# Minibinder mutations against a Thermoplasmatota 16S rRNA aminocarboxypropyltransferase

A tryptophan in a surface loop marked the binding site on the target, the 16S rRNA aminocarboxypropyltransferase from Candidatus Thermoplasmatota. It shared the site with phenylalanines, lysines and a helix near the end of the chain. All structures and binding effects described here were predicted by computation, and none was measured.

Target sequence: MKLIIYHTNEDDPKKCSARKLQKFGFAKLETNLKKIPKGTIILSPFEEKSISKEDLDIALRYGITVVDCSWKTAESCFKFLDKNYNKRALPFVVAANPVNYGKPFKLSTLEAFATALFIFDEIEHAKKILNLYKWGPHFLELNKEPLEDYRKAKNSNEVINIMRHYI

Starting binder, 77 residues: MIEEKIKELLYELVESEVKEKGKSEEFKEKMKKFIEKALEMTMDEVIDEVNNNEELKDFFSPGFFSLINYYLVFLKQ

Folding the sequences together gives this model.
């Protein structure tokens, strides 16, 4: 499954996990919007649909894209992309990265990809990328119960209903 | 009940960010007051309010918006 990082501007430093994913060949960094596969899944906080198993065929064909840009431009970036792409919110998970440990939704790029991969049954792929950091494998343990339930869900509505149990 | 839990999580995130960024208690209360207003808006209105206020834009990260979006879009409807 292809993992793509869209970097919109060099004014802000890349997140450490995004840089490491690219360096080790686990994700492709793109700065040119024309190179982002049309139909890709974009992980975005502003969506009415959650990522779920119903998106698997889209993910297999067009990959999963995380936008790595400064917050000051993130809102404009996500609105600009919405016509040609499949945008999805992530379900409720808590961060394992040391900076935001235990905080809901304060995920690194690595954790965002790992969540999507896990939901798509790409569990060995998720584990492989998480091993880039000592703290990485703990993400799956910290979120074990909700991630297993999300992975079993058939569609966005089921994922959304599951989230109610974990908040 | 779940709505109150979301509000508590948002306040905890505000307190955490205030501490990390060295902001005042007055600033913290201002941000909590914004959260109370935001939970009565649409998500588009929240985005517009933040984009028109540099103080809000500098303080609020995508993690806040994921939780606000969860409340406004997934729970409240």

In the starting model, the binder's fifth helix lay against target Phe46, Trp71 and Phe105, while its first helix reached target Lys103, Lys106, Arg164 and Ile167. A script chose the mutations and made each variant from the template, meaning the best design up to that point.

## Val73Ile

Binder Val73, in the fifth helix, rested against target Glu48. Replacing it with isoleucine gave a large predicted gain, and the variant became the template.

Ile73 still touched Glu48. Elsewhere, binder Tyr70 gained packing and a backbone hydrogen bond with target Leu90, and binder Glu17 gained a salt bridge to target Lys103. Binder Ser16 lost its hydrogen bond to that lysine, and the salt bridges to target Lys72 were lost too. The extra carbon may have helped the helix seat better, although the local contact did not explain so large an effect.

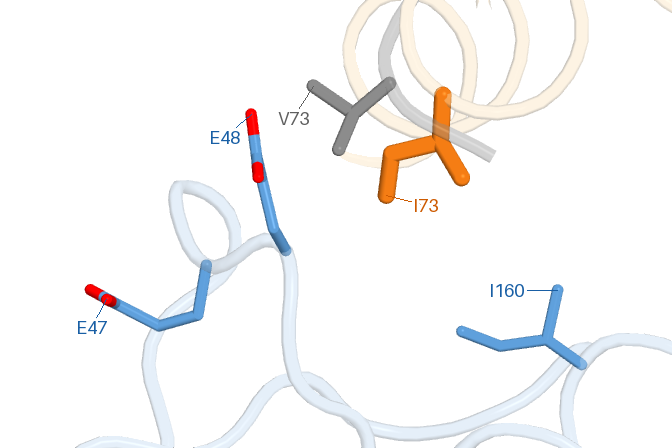
Val73Ile, with the old side chain in gray, the new one in orange, and target Glu47, Glu48 and Ile160 in blue. Dashes in these pictures mark polar contacts in a single prediction; the text counts only contacts that most of the models share.

## Gly63Asn

Asparagine replaced binder Gly63, which sat early in the fifth helix and only grazed target Pro104, Phe105 and Lys106. Computed binding went down, and the template was kept.

Asn63 pressed against Lys106, but binder Leu67 lost contact with target Pro104, as did binder Tyr70 with target Leu90. A side chain here probably held the helix away from the target loop.

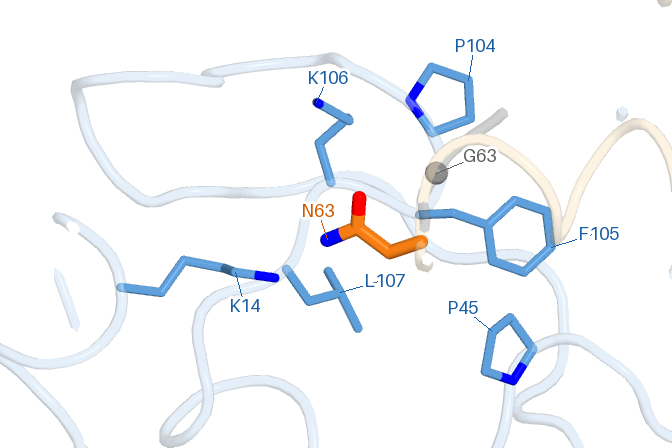
Gly63Asn beside target Pro104, Phe105 and Lys106.

## Glu17Asp

Binder Glu17, in the first helix, formed salt bridges with target Lys103 and Lys106. Shortening it to aspartate left predicted binding about the same, and the mutation was not adopted.

Asp17 kept both bridges, suggesting that negative charge mattered more here than reach.

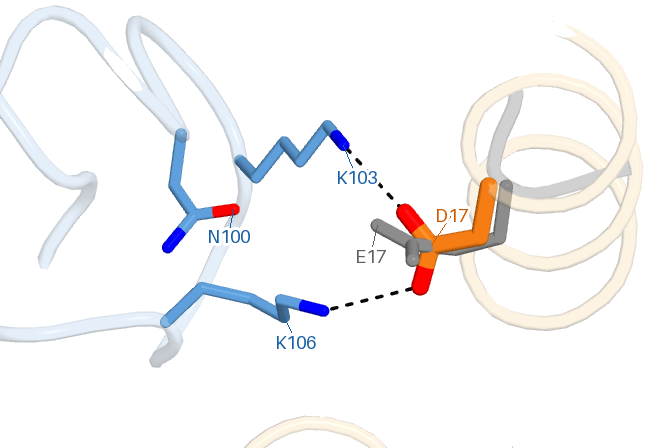
Glu17Asp with target Asn100, Lys103 and Lys106.

## Ile2Ser

Binder Ile2, at the start of the first helix, lay against target Arg164 and Ile167. With serine in its place, the variant ranked about level with the template, which stayed.

Ser2 hydrogen-bonded to Arg164, and binder Phe74 picked up contact with Ile167. These interactions may have offset the lost isoleucine packing.

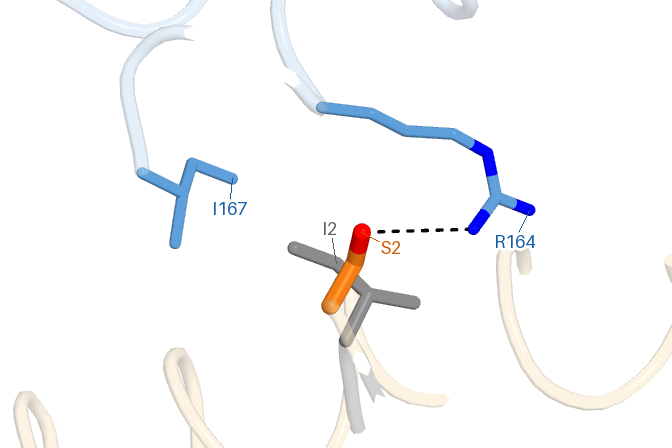
Ile2Ser next to target Arg164 and Ile167.

## Ile2Tyr and Met43Leu

This variant put tyrosine at binder Ile2, beside target Arg164 and Ile167, and leucine at binder Met43, which touched target Phe46 from the third helix. It scored far below the template and was dropped.

Tyr2 kept only the Arg164 contact, while Leu43 still met Phe46. The bulky ring or the branched, less flexible leucine could have fitted poorly, but this variant alone could not separate their effects.

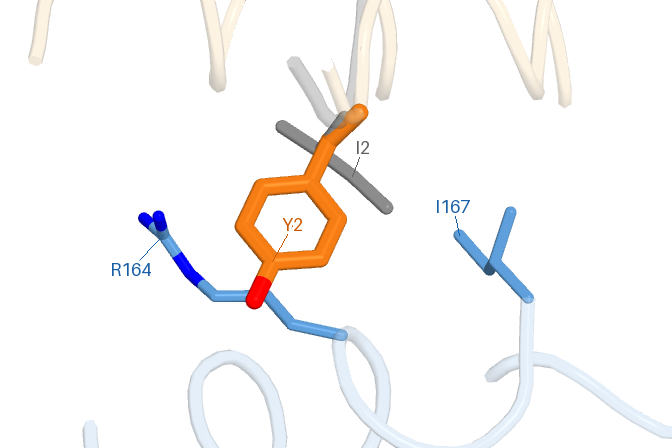
Ile2Tyr from the double mutant, with target Arg164 and Ile167.

## Glu20Lys

Binder Glu20, in the first helix, formed a salt bridge with target Lys103. Reversing its charge with lysine was predicted to weaken binding greatly, so glutamate stayed.

Lys20 placed a positive charge close to Lys103, most likely turning attraction into repulsion. A restored hydrogen bond from binder Ser16 to that lysine and a salt bridge from binder Asp58 to target Lys72 did not compensate.

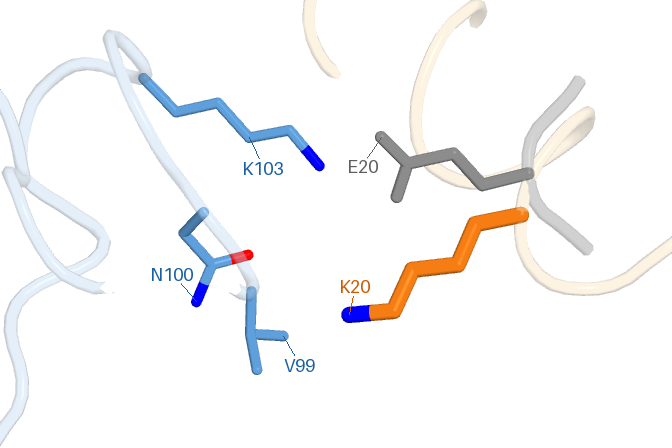
Glu20Lys near target Val99, Asn100 and Lys103.

## Phe65Leu

Leucine replaced binder Phe65, whose ring extended from the fifth helix to target Phe46 and Trp71. Computed binding went down sharply, and the template was retained.

Leu65 touched the same partners, so the pattern of contacts did not explain the loss. A smaller aliphatic side chain plausibly matched these aromatic residues less well than a broad, flat ring.

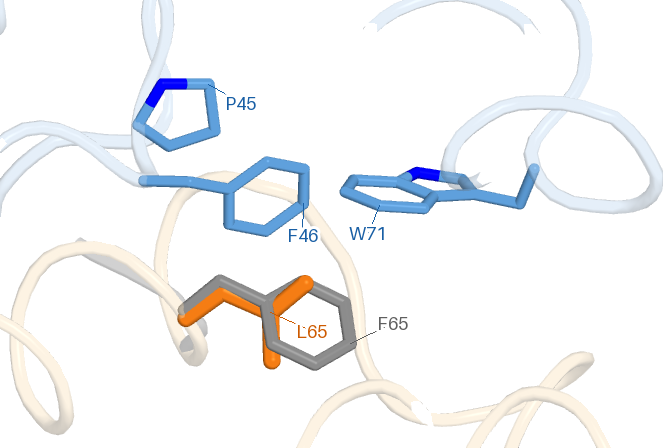
Phe65Leu with target Pro45, Phe46 and Trp71.

## Lys57Glu

Binder Lys57, in the fourth helix, lay alongside target Lys72. Swapping it for glutamate made no appreciable difference to computed binding, and the swap was not carried forward.

Glu57 touched Lys72 without forming a salt bridge. Opposite charges evidently did not guarantee a useful pairing, perhaps because water screened them.

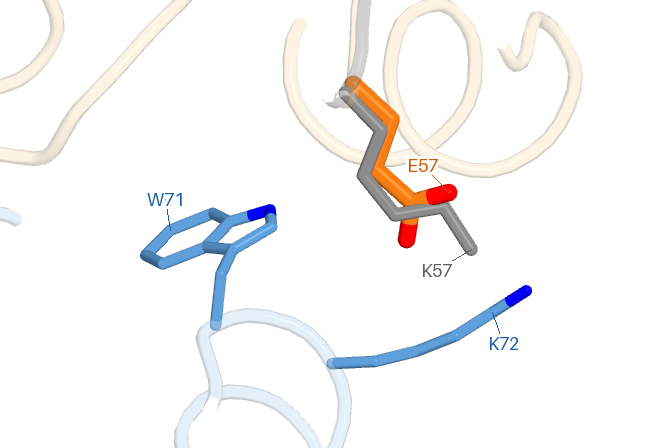
Lys57Glu beside target Trp71 and Lys72.

## Gly63Ala

Alanine added just a methyl group at binder Gly63, where the helix skimmed target Pro104, Phe105 and Lys106. The variant ranked worse and was set aside.

Ala63 contacted Phe105 and Lys106, but binder Ser61 lost its hydrogen bond to Lys106 and binder Glu17 its bridge to target Lys103. As with asparagine, binder Leu67 came away from Pro104. Both results suggested that this close approach left little room for any side chain.

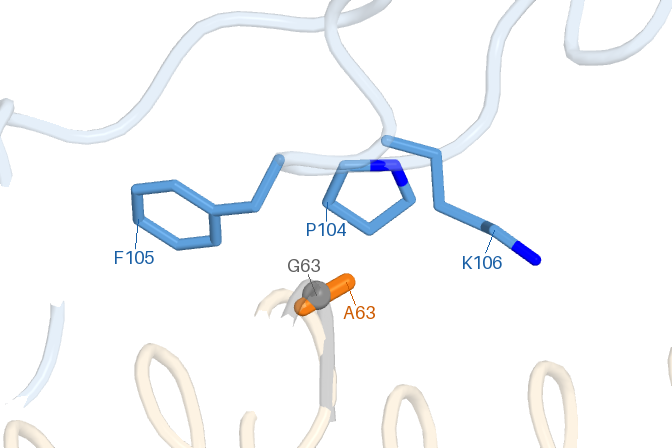
Gly63Ala with target Pro104, Phe105 and Lys106.

## Ile2Tyr

Tyrosine was next tested alone in place of binder Ile2, the neighbor of target Arg164 and Ile167. The result was a predicted loss, so isoleucine stayed.

Tyr2 touched Arg164 but not Ile167. Serine had given up the Ile167 contact without penalty, so the ring's bulk was the likelier problem. The loss was smaller than in the double mutant, implying that Met43Leu had added a cost there.

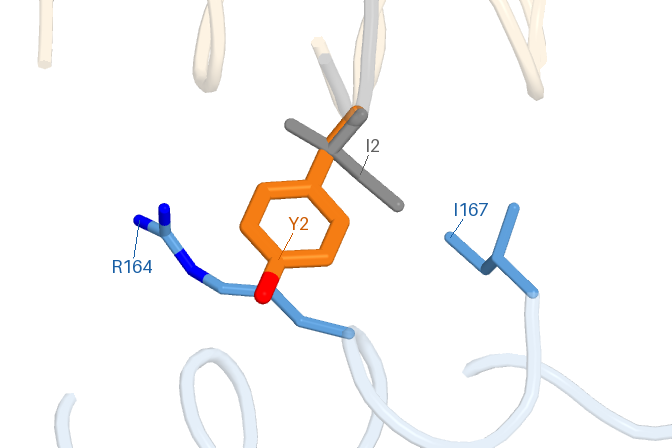
Ile2Tyr as a single mutation, with target Arg164 and Ile167.

## Lys57Gln

Glutamine removed the charge of binder Lys57, which leaned on target Lys72. Predicted binding held roughly steady, and the template did not change.

Gln57 touched target Trp71 instead, apparently an even exchange of contacts.

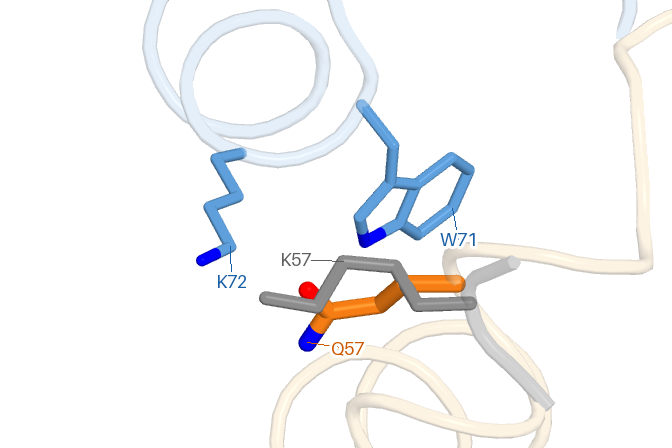
Lys57Gln near target Trp71 and Lys72.

## Lys57Arg

Arginine kept the positive charge of binder Lys57, next to target Lys72, on a larger side chain. This variant scored about even with the template and was not adopted.

Arg57 reached both target Trp71 and Lys72. With negative, neutral and positive replacements all ranking alike, the position seemed to contribute little.

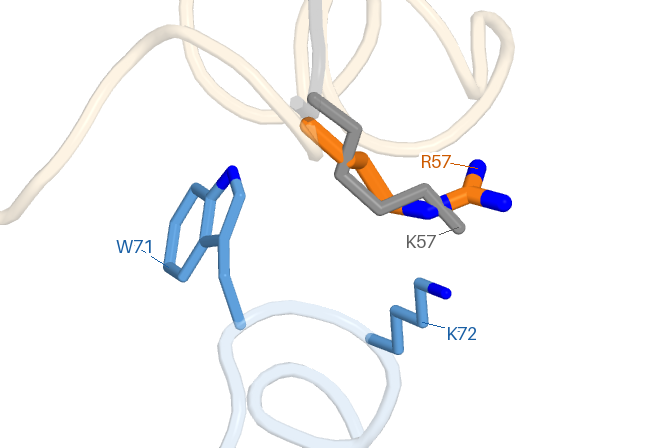
Lys57Arg with target Trp71 and Lys72.

## Leu67Gln

Binder Leu67, in the fifth helix, covered target Pro104 and Phe105. Changing it to glutamine caused a large predicted loss, and leucine was kept.

The variant could not be placed reliably on the target, so its contacts were unknown. A polar amide would probably be costly to bury against these nonpolar rings.

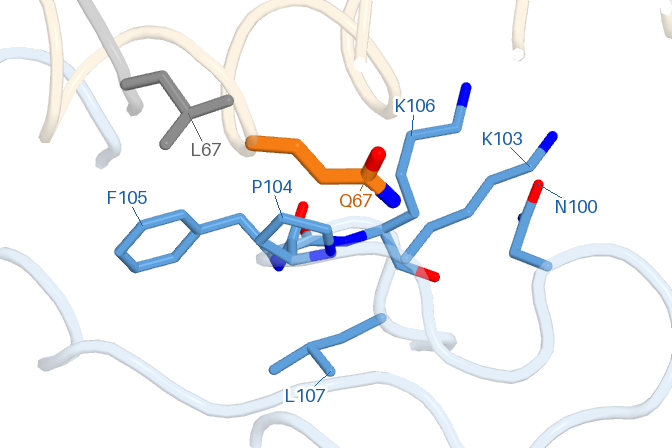
Leu67Gln overlaid on the template's pose, near target Pro104, Phe105 and Lys106.

## Phe65Leu and Asn69Tyr

Leucine again replaced binder Phe65, the partner of target Phe46 and Trp71, now with tyrosine at binder Asn69. One helical turn along, this asparagine touched Phe46 and hydrogen-bonded to the backbone of target Pro45 and Glu47. The pair ranked far worse and was discarded.

No dependable model of the complex emerged. Tyrosine was unlikely to reproduce the short amide's hydrogen bonds, but Phe65Leu alone had already ranked far worse, so the effect of Asn69Tyr remained unresolved.

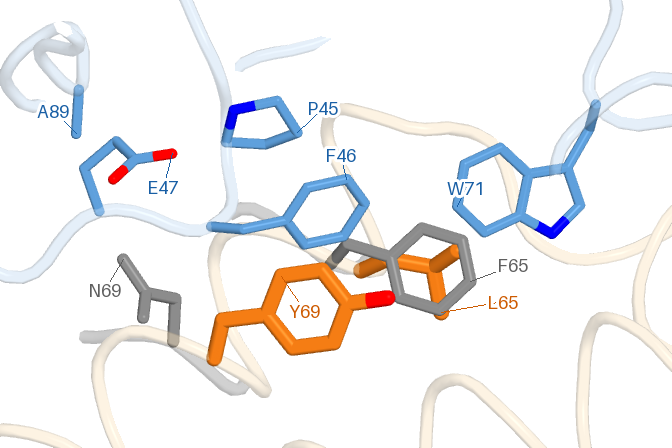
Phe65Leu and Asn69Tyr overlaid on the template's pose, with target Pro45, Phe46, Glu47 and Trp71.

## Asn51Ser and Ser61Asp

Serine replaced binder Asn51, a third-helix residue that only brushed target Trp71 and Ala74. Aspartate replaced binder Ser61, which hydrogen-bonded to target Lys106 from the loop before the fifth helix. Computed binding went up, and both mutations entered the template.

Ser51 made only glancing contact with target Glu75 and Phe78, whereas Asp61 lay against Lys106 and formed a salt bridge with it. The charge pair offered a plausible explanation, but neither mutation was tested alone.

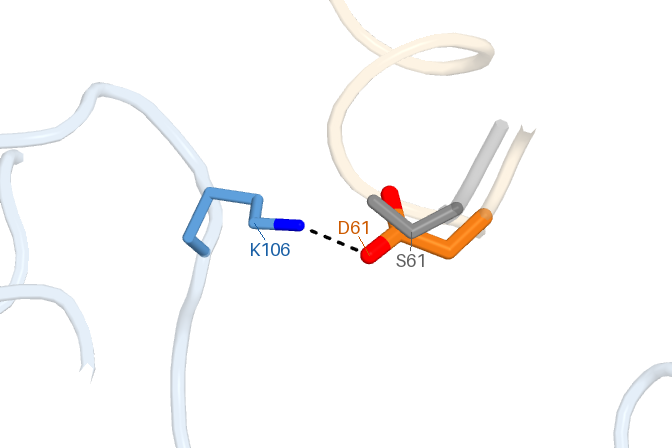
Ser61Asp beside target Lys106.

## The design with Asn51Ser, Ser61Asp and Val73Ile

The best design overall carried Asn51Ser, Ser61Asp and Val73Ile. It ranked far better than the starting binder, and its interface was predicted with confidence.

Final binder sequence: MIEEKIKELLYELVESEVKEKGKSEEFKEKMKKFIEKALEMTMDEVIDEVSNNEELKDFFDPGFFSLINYYLIFLKQ

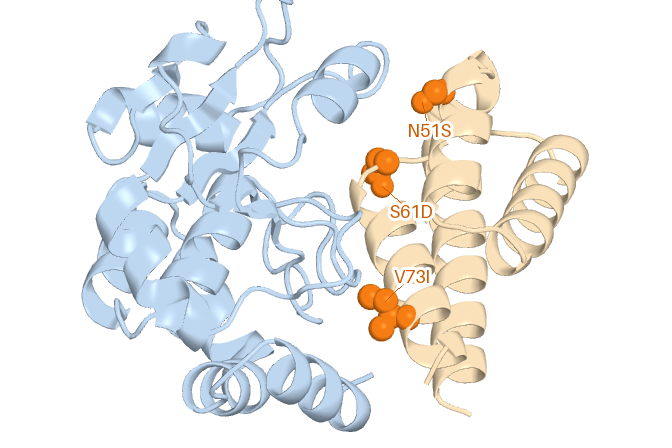
The whole final complex, with the target in pale blue, the binder in pale orange and the side chains changed by Asn51Ser, Ser61Asp and Val73Ile as orange spheres.

## What the target wanted from a binder

The predictions favored a closely seated, largely nonpolar fifth helix. That meant an aromatic ring at binder position 65 against target Phe46 and Trp71, leucine at 67 over target Pro104 and Phe105, and isoleucine at 73 beside target Glu48. Glycine at 63 appeared to allow the close fit. Binder Asn69 and Tyr70 hydrogen-bonded to the target backbone in the model, though their individual contributions were not isolated.

They also favored acidic binder residues facing target Lys103 and Lys106: glutamate at 20, either acid at 17, and possibly aspartate at 61, which was tested only alongside serine at 51. Binder position 57 tolerated every replacement tried, and position 2 accepted isoleucine or serine.

The binder changes to avoid, by these predictions, were a positive charge at 20, an added side chain at 63, loss of the ring at 65, a polar residue at 67, a bulky ring at 2 and probably leucine in place of Met43.